Binder design against a Mucilaginibacter secretion system C-terminal sorting domain-containing protein

Target sequence: MKNSIKLAALLMLATTGVFAATPAKTTEPAKDEITVQSSAKNLLVGVSIQKETAGRAYVTFYDNNHNQVMTDFLPKNASVEKVYNLAELPYGTYTMAVASNKQVITKQIQVYKEFGKKTYVFLQ

Starting nanobody, numbered sequentially along the chain: QVQLVESGGGLVQAGGSLRLSCAASGFTDDIILMHWYRQAPGKEREWVAAIWDNSDITHYADSVKGRFTISRDNAKNTVYLQMNSLKPEDTAVYYCNVQQVGEDDRFANYWGQGTQVTVSS

Structure prediction before any mutation:
């Protein structure tokens, strides 16, 4: 439990939560920013989406036969910070997709057992 | 009216090549992910390859890595599977699958009728 608190605090240092979606003058590129952060020791994956344009956003996990095993639809009109707990995933290889409008990034994830403890690694 | 039409299957000698095509029509929402699956007689359907709406992102089953290449032509709304170094165990009906997300935030999957690939030794 205390390790989860440390992770959450680190992820929130540059918070851009729903409140941070207020309009401000911007000169930055007009595309959304998607960031994925790992914390394998805690079986957590952090996802940050900084939205420039309202639109569809989601996180999906596919198993090794490309069946969807988890989908989280995200707010269409706000930047988000989310943390996903992989503890419930069986051992195996997964594809995590994070999408906002037309932008998609993917991470291949292997969930495995090391020295008696469940963990994961990003494969590419 | 959504349609997926596979083509390019046939009979080929081991070590040979085939190129499958899947022409997609009738889609009004954006296609986000296209797959190839295959099913051999008496076996469950297995995933082969995936290509995302961004054509730079592709994934392959371990059994076909290095031999098969998935690609797409957005102008023709068509996805391809180039199959090289074919083996008898690649014999199967190959199916195209399209996944899209509709206006109601639900994933929809569409399947073609399949094309037979037979690899003789």
């Amino acid at each position: 439990m205390k390790n989860s608190i440390k992770l959450a605090a680190l992820l929130m240092l540059a918070t851009t939560g729903v409140f941070a979606a207020t309009p401000a003058k911007t000169t930055e590129p007009a595309k959304d920013e998607i960031t994925v952060q790992s914390s394998a020791k805690n079986l957590l994956v952090g996802v940050s989406i900084q939205k420039e344009t309202a639109g569809r956003a989601y996180v999906t996990f596919y198993d090794n036969n490309h069946n969807q095993v988890m989908t989280d639809f995200l707010p269409k009109n706000a930047s988000v910070e989310k943390v996903y707990n992989l503890a419930e995933l069986p051992y195996g290889t997964y594809t995590m997709a994070v999408a906002s409008n037309k932008q998609v990034i993917t991470k291949q994830i292997q969930v495995y057992k090391e020295f008696g403890k469940k963990t994961y690694v990003f494969l590419q | 009216q959504v349609q997926l039409v596979e083509s390019g299957g046939g009979l080929v000698q081991a070590g040979g090549s085939l190129r499958l095509s899947c022409a997609a029509s009738g889609f009004t929402d954006d296609i986000i992910l296209m797959h190839w699956y295959r099913q051999a007689p008496g076996k469950e359907r297995e995933w082969v390859a995936a290509i995302w709406d961004n054509s730079d992102i592709t994934h392959y089953a371990d059994s076909v890595k290095g031999r098969f290449t998935i690609s797409r032509d957005n102008a023709k709304n068509t996805v391809y599977l180039q199959m090289n170094s074919l083996k008898p165990e690649d014999t199967a009906v190959y199916y195209c699958n399209v996944q899209q997300v509709g206006e109601d935030d639900r994933f929809a999957n569409y399947w073609g009728q399949g094309t037979q690939v037979t690899v003789s030794s």

All structures were computed rather than measured, as was every verdict on whether a change helped, hurt or preserved binding.

1. With D30K/G102D, binding was expected to decrease relative to the starting design, the first reference. Binder position 30, in CDR1, had no stable target contact as either Asp or Lys. In CDR3, Asp102 kept the backbone hydrogen bond that Gly102 had made to target Arg56. The contacts did not explain the decline.

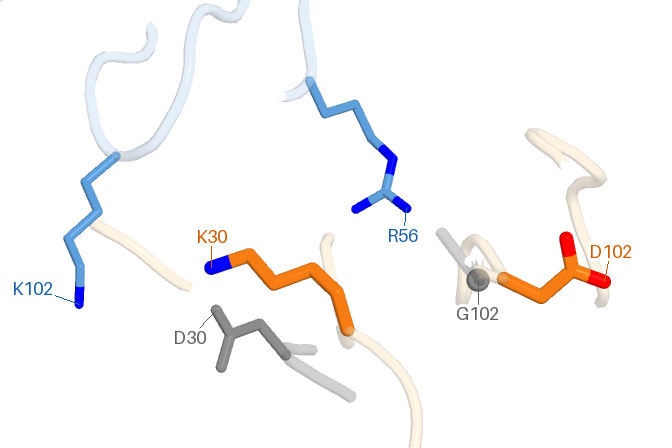
G102D and D30K near target Arg56 and Lys102, with old side chains in gray, new ones in orange and target residues in blue. These views use one predicted model apiece and draw its polar contacts as dashes; some don't hold up in repeat predictions, and the text doesn't count them.

2. H59Y/N109E came out far behind the reference in the prediction, with no reliable binding pose. His59 in CDR2 had packed against target Thr106, while Asn109 in CDR3 had grazed target Gln68. Either the larger ring or the new negative charge could have been responsible.

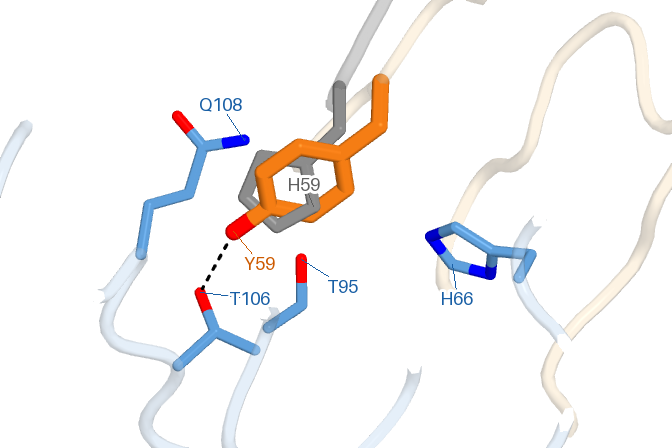
H59Y with target His66, Thr95, Thr106 and Gln108.

3. When modeled, W52L/D53S appeared to impair binding severely, and the complex could not be placed with confidence. Trp52 in CDR2 had covered a largely hydrophobic patch of target strand residues: Tyr62, Ala97, Val104 and Thr106. Its neighbor Asp53 had no persistent contact, so the likelier cause was that leucine could not replace the broad indole ring.

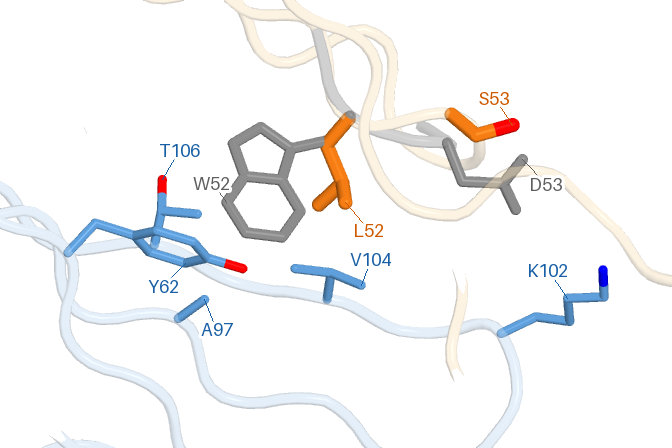
W52L and D53S laid onto the reference pose, with target Tyr62, Ala97, Lys102, Val104 and Thr106.

4. Here Q99I/G102L sharply lowered predicted binding and left the pose uncertain. In CDR3, Gln99 had hydrogen-bonded to target Tyr62 and Gln68, which an isoleucine side chain cannot do. Gly102 had bonded through its backbone to target Arg56. This mutant alone could not separate the two changes.

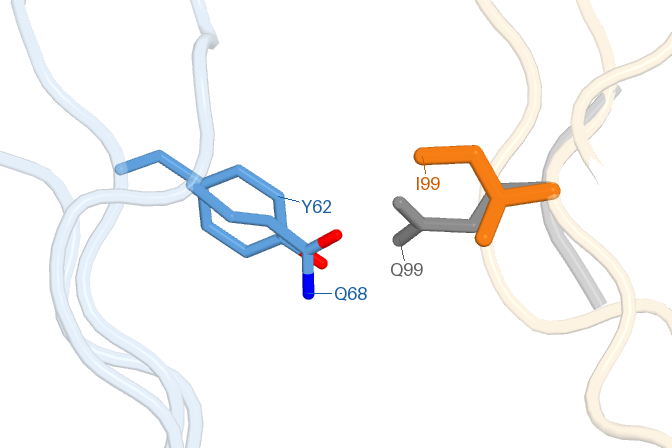
Q99I laid onto the reference pose, with target Tyr62 and Gln68.

5. With V101A/G102L, binding was expected to increase, and this mutant became the reference. Val101 in CDR3 had packed against target Arg56, Tyr58 and Phe73, whereas Ala101 retained only Arg56. Leu102 lost the backbone bond to that arginine. Lost contacts did not explain a gain, although the loop may have settled more comfortably. Since Leu102 was tolerated here, Q99I became the main suspect in mutant 4.

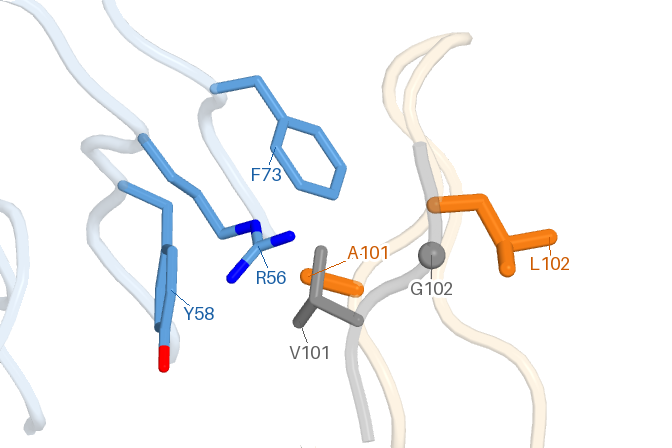
V101A and G102L with target Arg56, Tyr58 and Phe73.

6. H59R/D105N was predicted to fall behind the reference. His59, which by now hydrogen-bonded to target Gln108, gave way to an arginine that bonded to target Thr106 and the backbone of target Gln124. Asn105 in CDR3 packed on target Phe73 as Asp105 had. Meanwhile binder Trp52 lost its packing on target Tyr62, so the long arginine may have found its new partners at the cost of shifting CDR2.

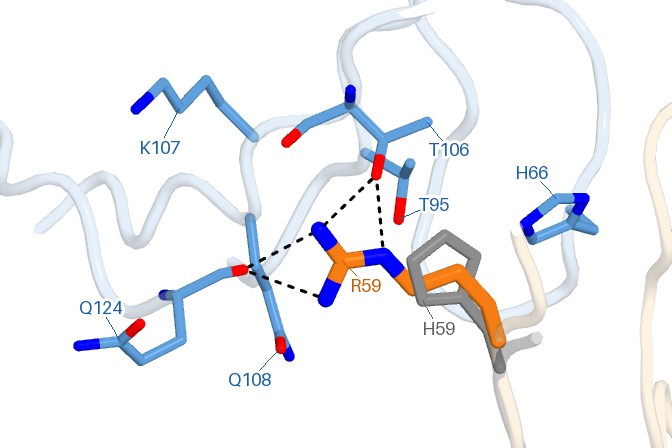
H59R with target His66, Thr95, Thr106, Lys107, Gln108 and Gln124.

7. In the model, L33Q/F107I appeared to weaken binding greatly. Gln33 in CDR1 replaced leucine's packing on target Tyr62 with a hydrogen bond. Phe107 in CDR3 had spanned target Tyr58, Gln68, Thr71 and Phe73, but Ile107 reached only Gln68 and Phe73. Binder His35, Tyr37 and His59 also lost hydrogen bonds, and a new salt bridge from binder Glu103 to target Lys76 did not compensate. Reduced nonpolar packing plausibly loosened the whole interface.

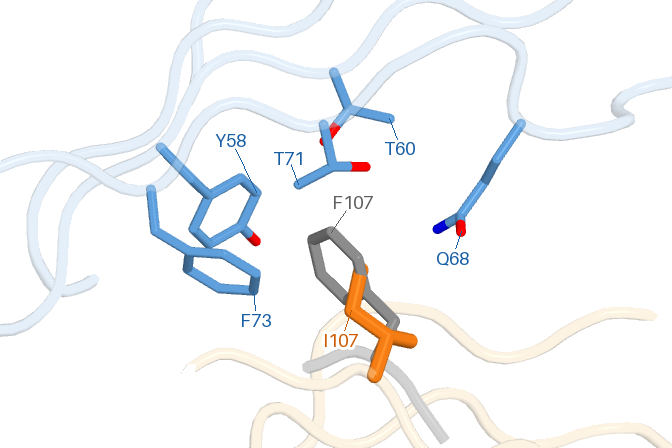
F107I with target Tyr58, Thr60, Gln68, Thr71 and Phe73.

8. L33M/N109R raised predicted binding and was carried forward as the reference. Met33 preserved the nonpolar contact with target Tyr62. Where Asn109 had only brushed target Gln68, the longer Arg109 hydrogen-bonded to it and to the backbone of target His66. Binder Gln99 gained packing on Tyr62 but lost its bond to Gln68, and binder His35 lost its bond to His66. Arginine's grip on this target loop was an attractive explanation, though methionine may have contributed.

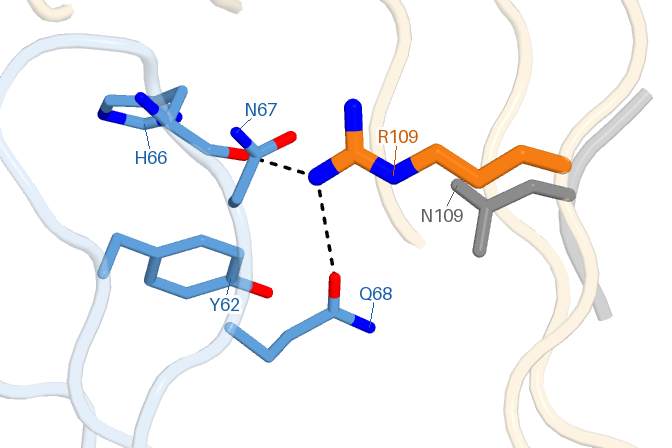
N109R with target Tyr62, His66, Asn67 and Gln68.

9. For H59Y/Q99V, binding was expected to drop far below the reference, and no dependable pose emerged. His59 had packed on target His66 and Thr106 and bonded to target Gln108, while Gln99 had both packed on and bonded to target Tyr62. The result echoed mutants 2 and 4, casting suspicion on both tyrosine at 59 and a branched hydrophobic residue at 99.

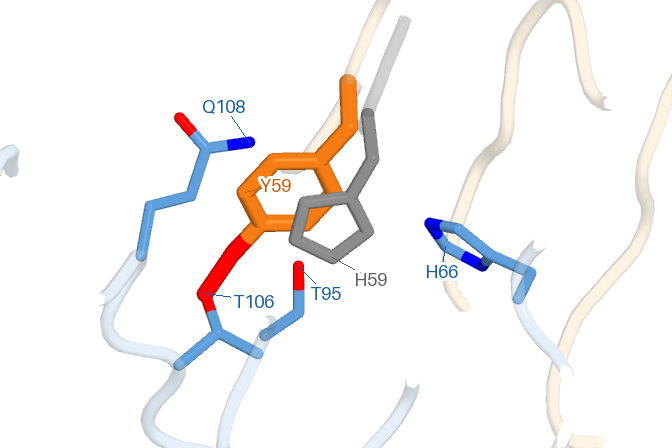
H59Y with target His66, Thr95, Thr106 and Gln108.

10. D105E/R109H finished well behind the reference in the calculation. Glu105 still packed on target Phe73. His109 kept the hydrogen bond to target Gln68 but lost the one to the backbone of target His66. Histidine probably lacked arginine's reach, although the longer acid at 105 could also have contributed to so large a drop.

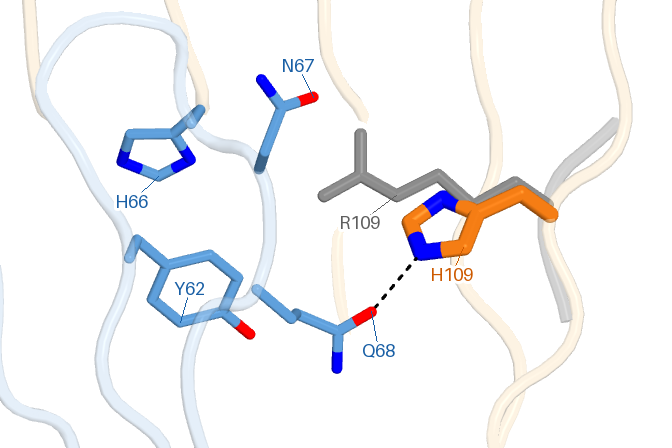
R109H with target Tyr62, His66, Asn67 and Gln68.

11. Modeling suggested that S55A/H59N impaired binding. Ser55 in CDR2 had only skimmed target Val104, and Ala55 made no lasting contact. Asn59 merely grazed target His66, Thr95, Thr106 and Gln108, giving up histidine's packing and hydrogen bond. Binder Gln99 also stopped packing on target Tyr62. The small amide seemed a poor substitute for the ring.

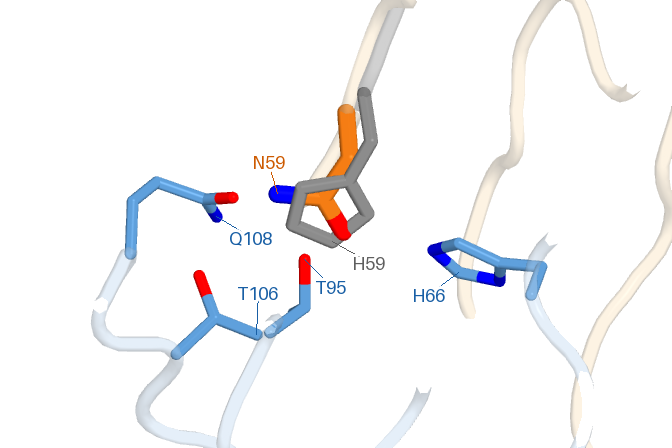
H59N with target His66, Thr95, Thr106 and Gln108.

12. Here D53A/Q100L raised computed binding, making this mutant the reference. Neither position 53 in CDR2 nor position 100 in CDR3 held a stable target contact before or after. The contacts offered no explanation, and any effect on loop shape or overall charge remained conjecture.

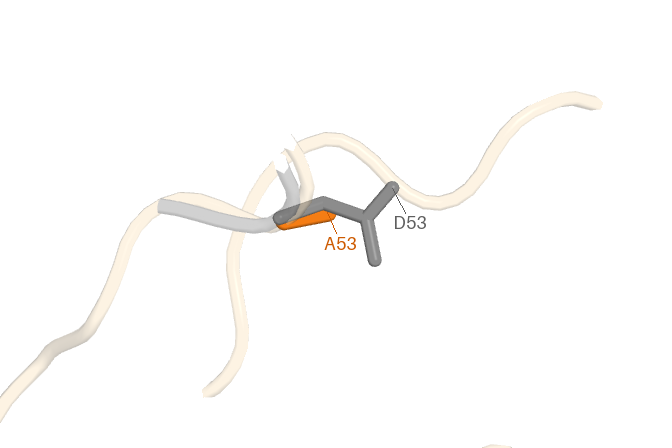
D53A, with no target residue close enough to be drawn.

13. With I32V/E103P, binding was expected to stay about level, and the reference was kept. Position 32 in CDR1 touched target Tyr58 only lightly with either side chain. In CDR3, Glu103 had brushed target Lys76, and Pro103 brushed target Arg56 instead. Binder Asn54 lost its packing on target Lys102 at no evident cost. Both changed positions appeared peripheral.

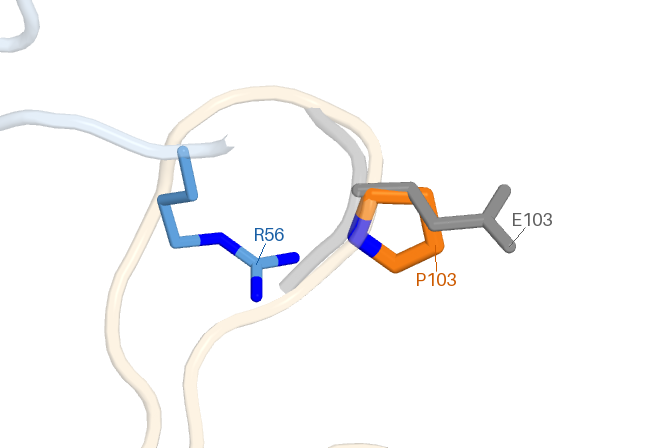
E103P with target Arg56.

14. I57V/D105S was predicted to trail the reference by a wide margin. Ile57 in CDR2 had packed on target Val104 and Thr106, which the shorter valine scarcely reached. Binder Trp52 lost target Thr106 and gained target Tyr58, while binder His59 lost its packing on target His66 and its bond to target Gln108. Ser105 still packed on target Phe73. The pattern suggested that isoleucine helped seat CDR2, though the changes were not tested separately.

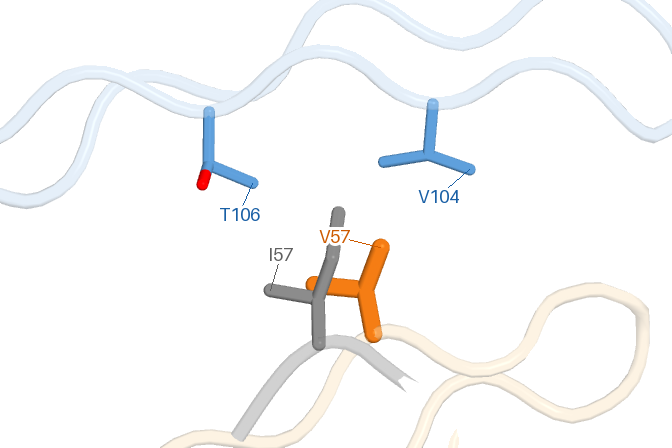
I57V with target Val104 and Thr106.

15. As modeled, N54V/E103P appeared to leave binding essentially unaffected, so the reference stood. Val54 in CDR2 packed on target Lys102 as Asn54 had, and Pro103, like Glu103, made only glancing contact with target Lys76. Binder Trp52 picked up target Tyr58, while binder His59 lost its packing on target His66. Resting against the lysine apparently did not require a polar side chain.

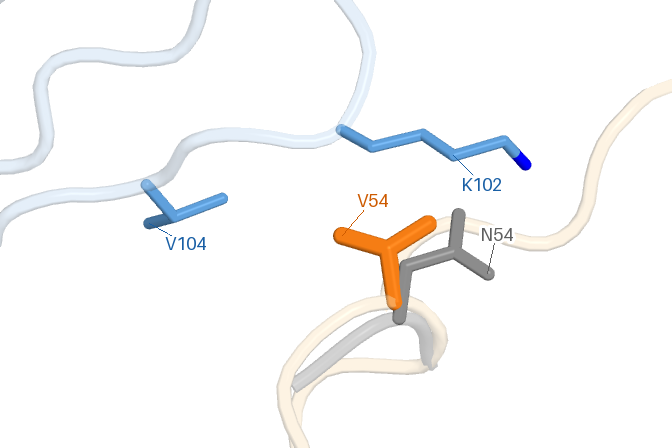
N54V with target Lys102 and Val104.

16. L102I/R109M lowered predicted binding. Binder position 102 went from a faint contact with target Arg56 to no stable one. Met109 has length but no side-chain hydrogen-bond donor, and it lost the bonds to target His66 and Gln68. Binder Asp104 gained a salt bridge to target Lys76, while binder Asn54 and Asp105 lost their packing. As in mutant 10, removing arginine's bonding was the likely cost.

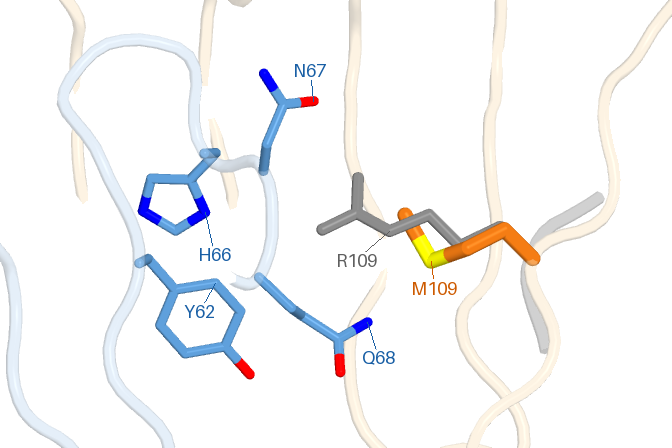
R109M with target Tyr62, His66, Asn67 and Gln68.

17. For N54D/H59S, binding was expected to decrease relative to the reference. Asp54 kept its packing on target Lys102 and added a salt bridge. Ser59, however, only grazed target His66 and lost target Thr106 and Gln108. The new charge pair, if it helped, apparently could not offset the missing histidine.

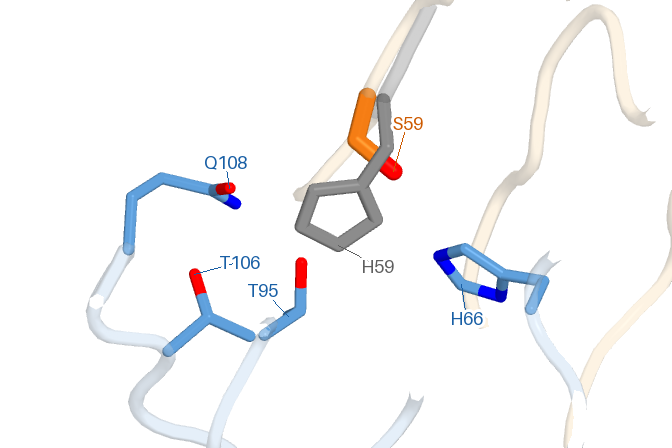
H59S with target His66, Thr95, Thr106 and Gln108.

The best design was mutant 12, which carried L33M/D53A/Q100L/V101A/G102L/N109R. It had a confidently modeled interface and was predicted to bind far better than the starting nanobody.

Final sequence: QVQLVESGGGLVQAGGSLRLSCAASGFTDDIIMMHWYRQAPGKEREWVAAIWANSDITHYADSVKGRFTISRDNAKNTVYLQMNSLKPEDTAVYYCNVQLALEDDRFARYWGQGTQVTVSS

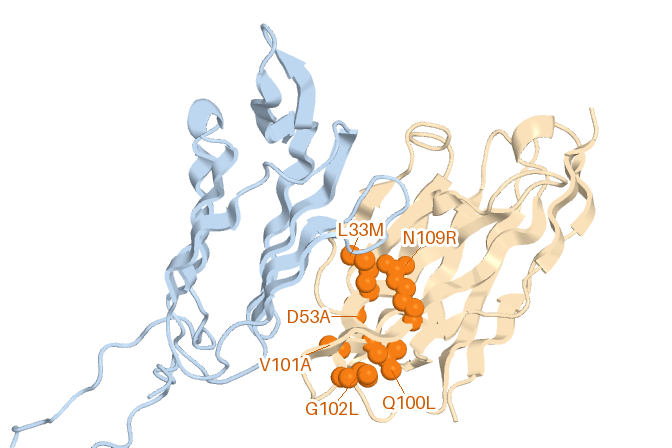
The whole final complex, with the target in pale blue, the binder in pale orange and side chains that differ from the start as orange spheres.

The predictions favored broad aromatic and nonpolar cover over the target's strands. Binder Trp52 and Ile57 shared the patch around target Val104 and Thr106, Phe107 lay across the one around target Tyr58 and Phe73, and Met33 packed on target Tyr62. Binder His59 combined packing with a bond to target Gln108, and every mutant that replaced it fared worse.

At target Tyr62 and the following loop, the predictions favored well-placed hydrogen bonds. Binder Gln99 bonded to Tyr62, and the long donor Arg109 reached the His66 backbone and Gln68. The binder's framework residues Tyr37 and Trp47, never varied, held target Asn65 and His66. Near target Arg56, a small Ala101 sufficed in the binder, and binder Asp30 supplied a salt bridge.

Because changes always came in pairs, individual assignments remained inferences. The predictions argued against shrinking binder positions 52, 57 or 107, placing branched hydrophobic residues at 99, or replacing His59 or Arg109. They also counseled caution at Asp105, whose replacements all occurred in weaker mutants. Binder positions 32, 54 and 103 tolerated some variation, but new salt bridges to the target's lysines never made up for losses elsewhere.